# Reshaping a minibinder against flagellar FliJ

The target was the bacterial flagellar protein FliJ: MATDYKALIRIRQWDLDEQRRQLGQLNAAYTRIEQEIAKLQADYEREQAALAETDFIAAGTFGNYTEGMIKRRNSLQQALKSLDQQIAEKTEEVREAFQEVKKFELAQEELEAAEDARLQRLENIELDDIAVDAHSRRQKAGD

The starting design was a 72-residue minibinder: MTLEEVENKIIAVEAQLEILAIYYDKIEDDGDFDDDEFDEAFVEAMETLTKLRRERRELRELEEEAEEEEDE

Modelled complex:
């Protein structure tokens, strides 16, 4: 009967690595969108300050700009909310995959420790037999 | 926690993730990667970051609601 977990551990490690990679990609996307929102807000504040020094003819153009900024910001914020959910779900999957790998690694370590202990007992029996044979040969030779 | 405290904790966790990424790149080049401590640290940091990002969003929404009420 197959009594070790090595092949299963390898398959689970590949799955864990892939899930971790996907989570890293989701987090990078989140950070990129955060940076875009920060840039959008900074650009808006800079334009607002610049137009505070101009005549009112530019006010209509700034109103259109403000409306576009709000629509873009809201779209980016919705993308962040969607990514939050995706990241939370993927993080949970990564945790579960890690626990599966760890569980089977520990079980494999226990199997290997039990086998090593069995082999050590067999080796000790062999060494005792060698010592008995060597003692017998010395007694015969002295005779 | 205040919004400022949450934002500072997010910065700290993002720094931890950056250090973990540098560690991972160094170890992969050597071909010696098998590190349960790395995997646990990574997933724990992502769990923490996820919770902090949600808390930040909730605090920001409360600030926006309070500001809208004052403008009326």
């Amino acid at each position: 009967m197959a009594t070790d977990y090595k092949a299963l551990i390898r398959i689970r490690q590949w799955d864990l690595d892939e899930q971790r990679r996907q989570l890293g990609q989701l987090n990078a996307a989140y950070t990129r969108i955060e940076q875009e929102i920060a840039k959008l807000q900074a650009d808006y504040e800079r334009e607002q300050a610049a137009l505070a020094e101009t005549d009112f003819i530019a006010a209509g153009t700034f109103g259109n700009y403000t409306e576009g900024m709000i629509k873009r910001r809201n779209s980016l914020q919705q993308a962040l909310k969607s990514l939050d959910q995706q990241i939370a779900e993927k993080t949970e999957e990564v945790r579960e995959a890690f626990q599966e790998v760890k569980k089977f690694e520990l079980a494999q370590e226990e199997l290997e420790a039990a086998e090593d202990a069995r082999l050590q007992r067999l080796e000790n029996i062999e060494l005792d037999d060698i010592a008995v044979d060597a003692h017998s040969r010395r007694q015969k030779a002295g005779d | 926690m205040t919004l400022e405290e949450v934002e500072n904790k997010i910065i700290a966790v993002e720094a931890q993730l950056e250090i973990l990424a540098i560690y991972y790149d160094k170890i992969e080049d050597d071909g010696d990667f098998d590190d349960d401590e790395f995997d646990e640290a990574f997933v724990e940091a992502m769990e923490t970051l996820t919770k902090l990002r949600r808390e930040r969003r909730e605090l920001r929404e409360l600030e926006e609601e309070a500001e809208e009420e004052e403008d009326e």

The site lay along FliJ's helices, where charged residues such as Arg20, Glu34, Asp84 and Arg95 mingled with nonpolar ones such as Leu23, Val94 and Phe98. The binder met it mainly through its second helix.

Every structure and outcome here came from computation, and none from an assay. Each step made its swaps on the parent, meaning the best design up to that point.

## 1. V43F

We began in the binder's second helix, where Val43 rested against FliJ's Val94 and Arg95. With phenylalanine there, predicted affinity fell sharply. The variant could not be placed reliably on the target, perhaps because the ring was too bulky for that spot.

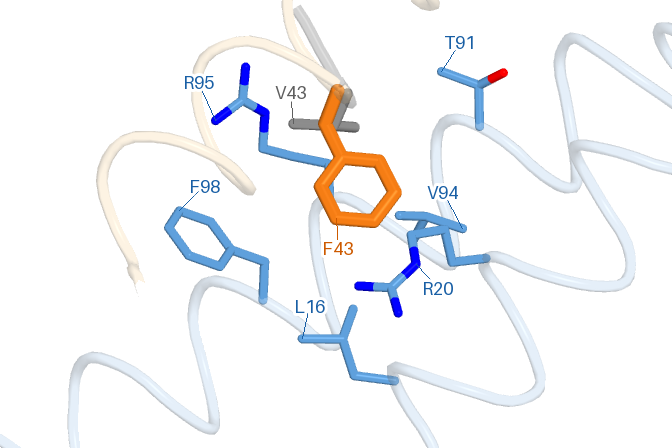
V43F laid onto the parent's pose near Val94, Arg95 and Phe98, with the old side chain gray, the new one orange and target residues blue. The close-ups each come from a single predicted structure, whose polar contacts are dashed; only those that persist from model to model count as bonds in the text.

## 2. E47K

One turn along, binder Glu47 touched the target's Thr91 and formed a salt bridge with Arg95. The calculation disfavored lysine. It put a positive charge beside Arg95, and the binder's Val43 and Thr50 lost touch with target Val94 and Ala88. Trading attraction for repulsion probably hurt, at least in this parent.

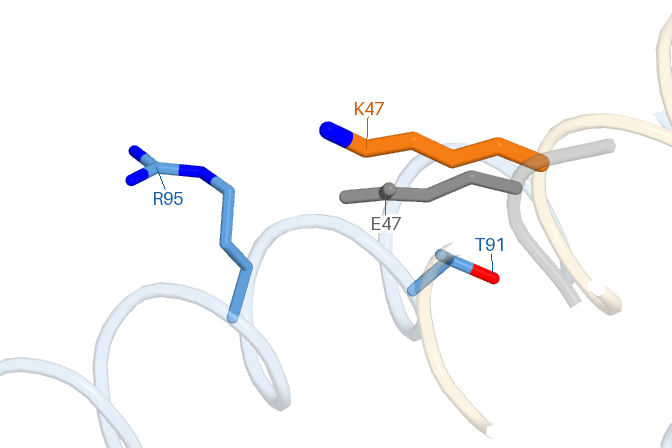
E47K beside the target's Thr91 and Arg95.

## 3. E40Q

Glu40, on the same helix, leaned on FliJ's Phe98. Its neutral counterpart, glutamine, ranked lower. Gln40 still reached Phe98, so the contacts did not explain the drop.

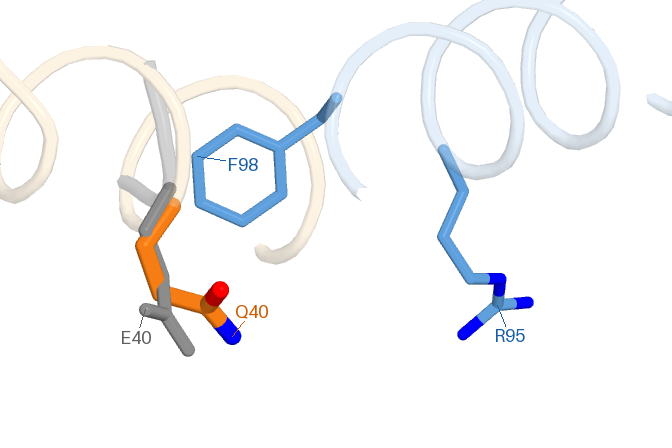
E40Q with target residues Arg95 and Phe98.

## 4. T50W/R57N

Midway along that helix, Thr50 sat against target Ala88, while Arg57 touched Lys81 and paired with Asp84. The double swap was expected to reduce affinity greatly, and it yielded no dependable bound structure. Crowding by tryptophan or loss of the salt bridge could have been responsible.

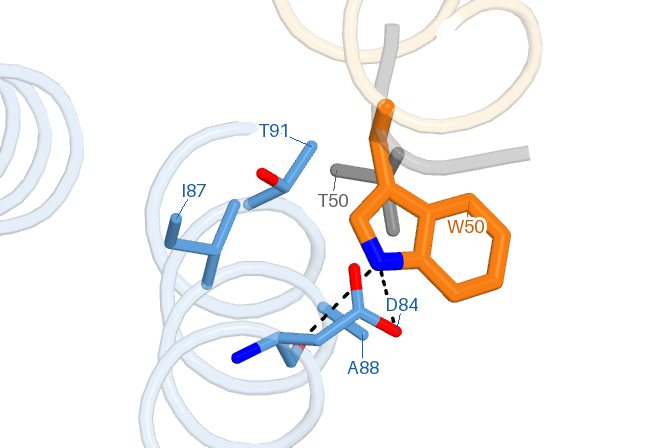
T50W near the target's Asp84, Ile87, Ala88 and Thr91.

## 5. E64W

Toward the far end of the second helix, Glu64 had no consistent contact with FliJ. With tryptophan, the modelled interface improved, and this became the parent.

Trp64 lay against target Ile37, Arg73 and Gln77. Its broad ring probably helped by covering the isoleucine and the nonpolar stems of the other side chains. Contacts shifted elsewhere too: binder Tyr24 gained a hydrogen bond to target Asp17, while binder Val43 and Met46 slipped away from Val94 and Asn27.

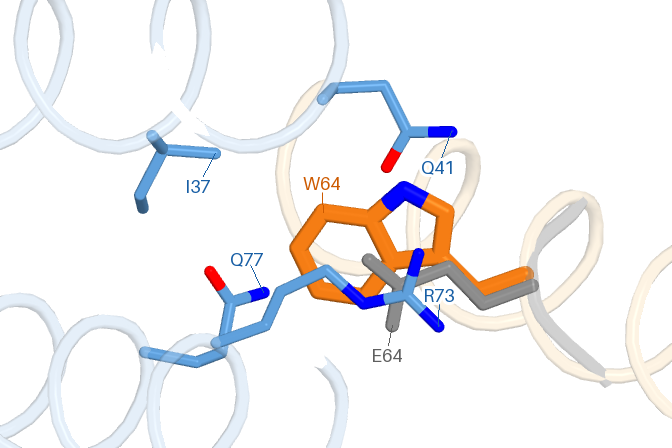
E64W, with the old binder laid onto the new pose, among Ile37, Gln41, Arg73 and Gln77.

## 6. D36K/R60Q

Asp36, at the start of the second helix, touched FliJ's Phe98 and sat near the like-charged Glu105. Binder Arg60 formed a salt bridge with target Glu34. Swapping both lowered predicted affinity.

Lys36 now paired with Glu105, but Gln60 gave up Glu34 and only grazed Gln77. Binder Arg56 also fitted less closely against Glu34. The losses may have outweighed the new pairing, though neither swap was tested alone.

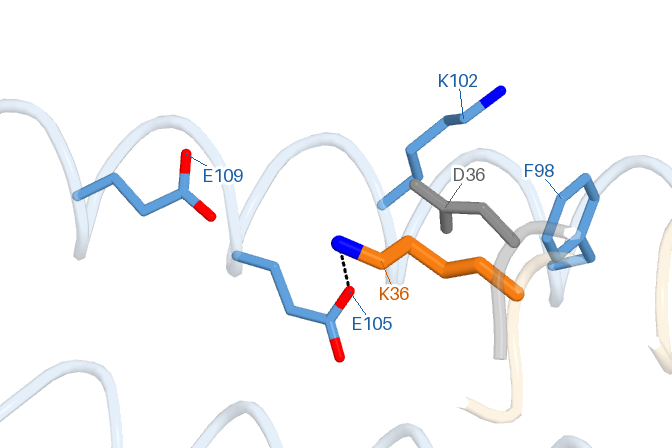
D36K with the target's Phe98, Lys102 and Glu105.

## 7. M46Y/E68D

In the second helix, Met46 touched target Leu23, and Glu68 touched Ile70 while pairing with Arg73. These swaps were favored by the calculation, and both were carried forward.

Tyr46 spanned Leu23 and Asn27, Asp68 kept its predecessor's partners, and binder Val43 regained target Val94. Wider coverage by the aromatic ring was a plausible reason, but the credit belonged to the pair.

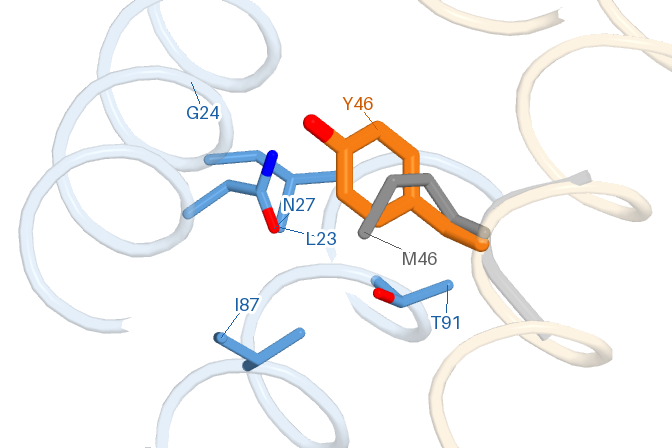
M46Y near target residues Leu23, Gly24 and Asn27.

## 8. V43F

The swap from step 1 returned on the new parent, where Val43 again lay against FliJ's Val94 and Arg95. It ranked lower, though less drastically than before. This time the model placed Phe43 against both residues and Phe98 as well. Touching more of the target had not helped, possibly because the ring disturbed the fit between the helices.

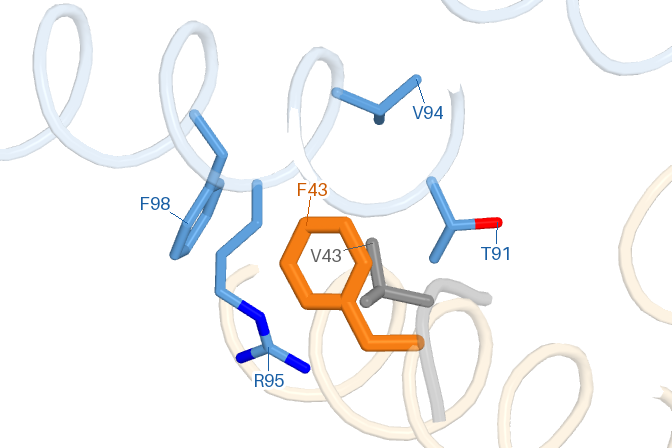
V43F among the target's Thr91, Val94, Arg95 and Phe98.

## 9. V43T

Next came threonine, nearly valine's shape, at the same spot against target Val94 and Arg95. The modelled interface deteriorated severely, leaving no trustworthy placement. Since threonine replaces a methyl with a hydroxyl, the position seemed to need nonpolar character as well as the proper size.

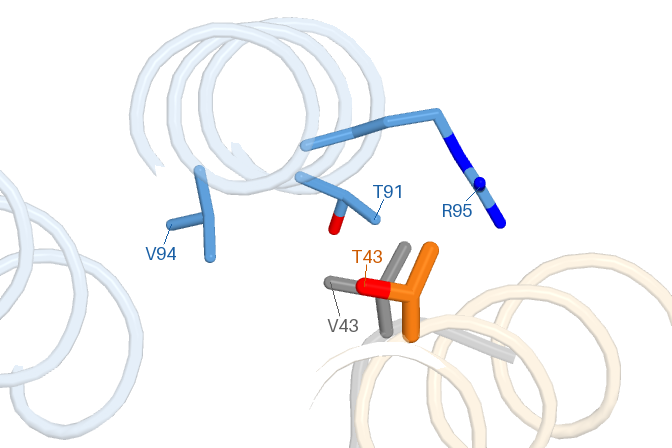
V43T laid onto the parent's pose beside Thr91, Val94 and Arg95.

## 10. A21D

Over in the binder's first helix, Ala21 made no lasting contact with FliJ. Aspartate there was expected to reduce affinity. It made no lasting contact either, so any explanation was indirect: aspartate is a poor helix former and may have unsettled the binder's own fold.

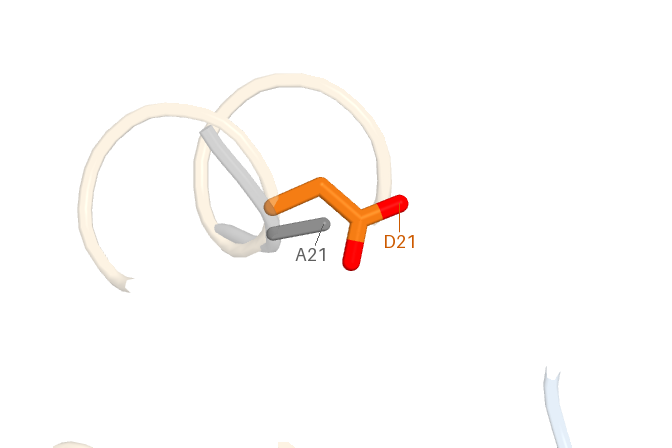
A21D, with no target residue close enough to be drawn.

## 11. D34E/V43A

Binder Asp34, in the loop between the helices, lay near the like-charged Glu105 of FliJ, while Val43 nestled against Val94 and Arg95. Predicted affinity fell steeply, and no reliable complex emerged. Alanine may have left a gap, which would fit the earlier sensitivity of position 43, but the loop swap could have contributed.

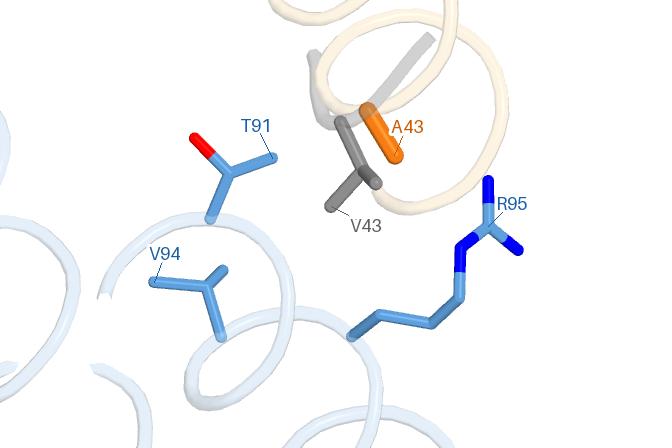
V43A laid onto the parent's pose near Thr91, Val94 and Arg95.

## 12. Y23E/E67Q

Tyr23, in the first helix, had no regular partner on the target, and Glu67, in the second, merely brushed Gln41. Together the swaps were expected to enhance affinity, and the variant took over as parent.

Gln67 hydrogen-bonded to FliJ's Gln41 and Arg73 and rested against Tyr44, although binder Val43 lost Val94. An amide can both donate and accept hydrogen bonds, which probably suited this polar patch. Glu23 stayed clear of the target, but an indirect contribution could not be excluded.

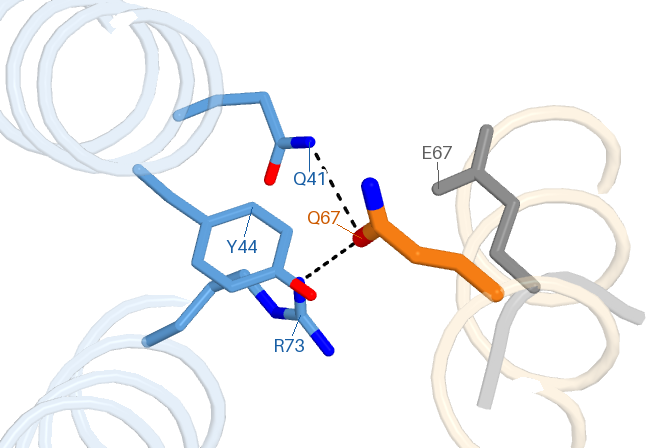
E67Q with the target's Gln41, Tyr44 and Arg73.

## 13. Y24W/F38M

Tyr24, in the first helix, hydrogen-bonded to target Asp17 and Arg20, and both it and the second helix's Phe38 lay against Arg20. The variant ranked about level, so the parent stayed. Trp24 still touched Arg20 without the hydrogen bonds, and Met38 lost steady contact. Those interactions may have mattered little, or the larger ring may have compensated.

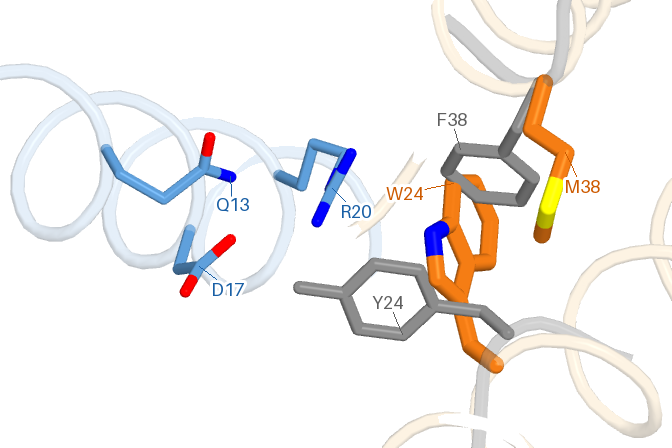
Y24W/F38M near target residues Gln13, Asp17 and Arg20.

## 14. D35P/D36E

Asp35 and Asp36 opened the second helix, both near FliJ's negatively charged Glu105. Predicted affinity hardly moved, and the swaps were not kept. Pro35 had no settled contact, while the longer Glu36 formed a salt bridge with target Lys102. Tidier charges at this edge apparently counted for little.

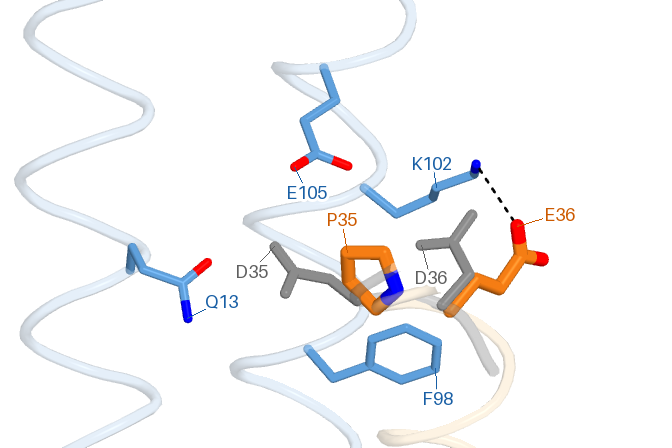
D35P/D36E with the target's Gln13, Phe98, Lys102 and Glu105.

## 15. D35P/R56K

Here the swap of Asp35, near target Glu105, accompanied one at Arg56, which lay against target Glu34 and paired with it. The calculation was essentially indifferent, and the parent remained. Pro35 again stood clear and Lys56 preserved the salt bridge, while binder Arg57 added contacts with FliJ's Tyr30, Gln77 and Leu80. A positive charge at 56 seemed sufficient.

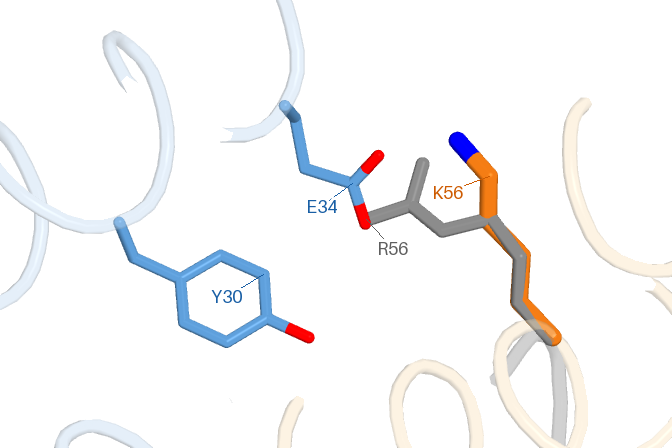
R56K beside target residues Tyr30 and Glu34.

## 16. E47K/R60Q

Binder Glu47 paired with target Arg95 but also sat near Glu92, and Arg60 paired with target Glu34. The modelled interface came out about as good as the parent's, which was retained.

Both salt bridges vanished: Lys47 faced the like-charged Arg95, and Gln60 had no steady partner. Relief from Glu92 and a new bridge from binder Arg54 to target Asp84 may have compensated. Set beside steps 2 and 6, this suggested that the value of these charges depended on their surroundings.

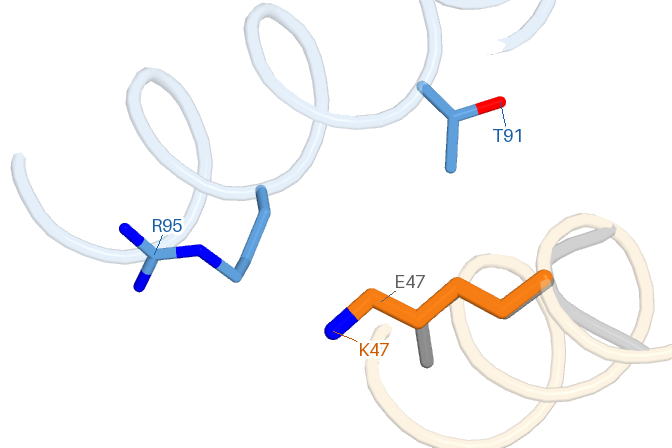
E47K near the target's Thr91 and Arg95.

## What the predictions favored

The best design came from step 12 and carried Y23E/M46Y/E64W/E67Q/E68D: MTLEEVENKIIAVEAQLEILAIEYDKIEDDGDFDDDEFDEAFVEAYETLTKLRRERRELRELEWEAQDEEDE

It ranked far higher than the start, with a confidently predicted interface.

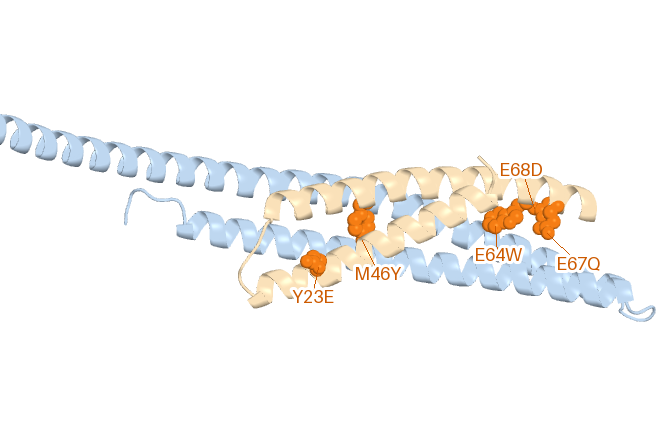
The whole final complex, with the target pale blue, the binder pale orange and side chains that differ from the start as orange spheres.

Against FliJ, the predictions favored a long helix with a compact, nonpolar valine at binder position 43, beside target Arg95. They favored tryptophan at 64, over target Ile37, Arg73 and Gln77, the only gain traced to a single swap. Tyrosine at 46, against Leu23 and Asn27, and glutamine at 67, bonding to Gln41 and Arg73, each arrived in a favored pair.

Around these, the best model matched charges: binder Asp39 met Arg20, Glu40 and Glu47 met Arg95, Arg56 and Arg60 met Glu34, Arg57 met Asp84, and Asp68 met Arg73. Some were dispensable, and new salt bridges from position 36 came with no predicted gain.

The calculations argued against neutralizing Glu40, putting aspartate at 21, or combining tryptophan at 50 with asparagine at 57. Most consistently, they disfavored replacing Val43: every variant with a larger, smaller or more polar side chain there ranked lower.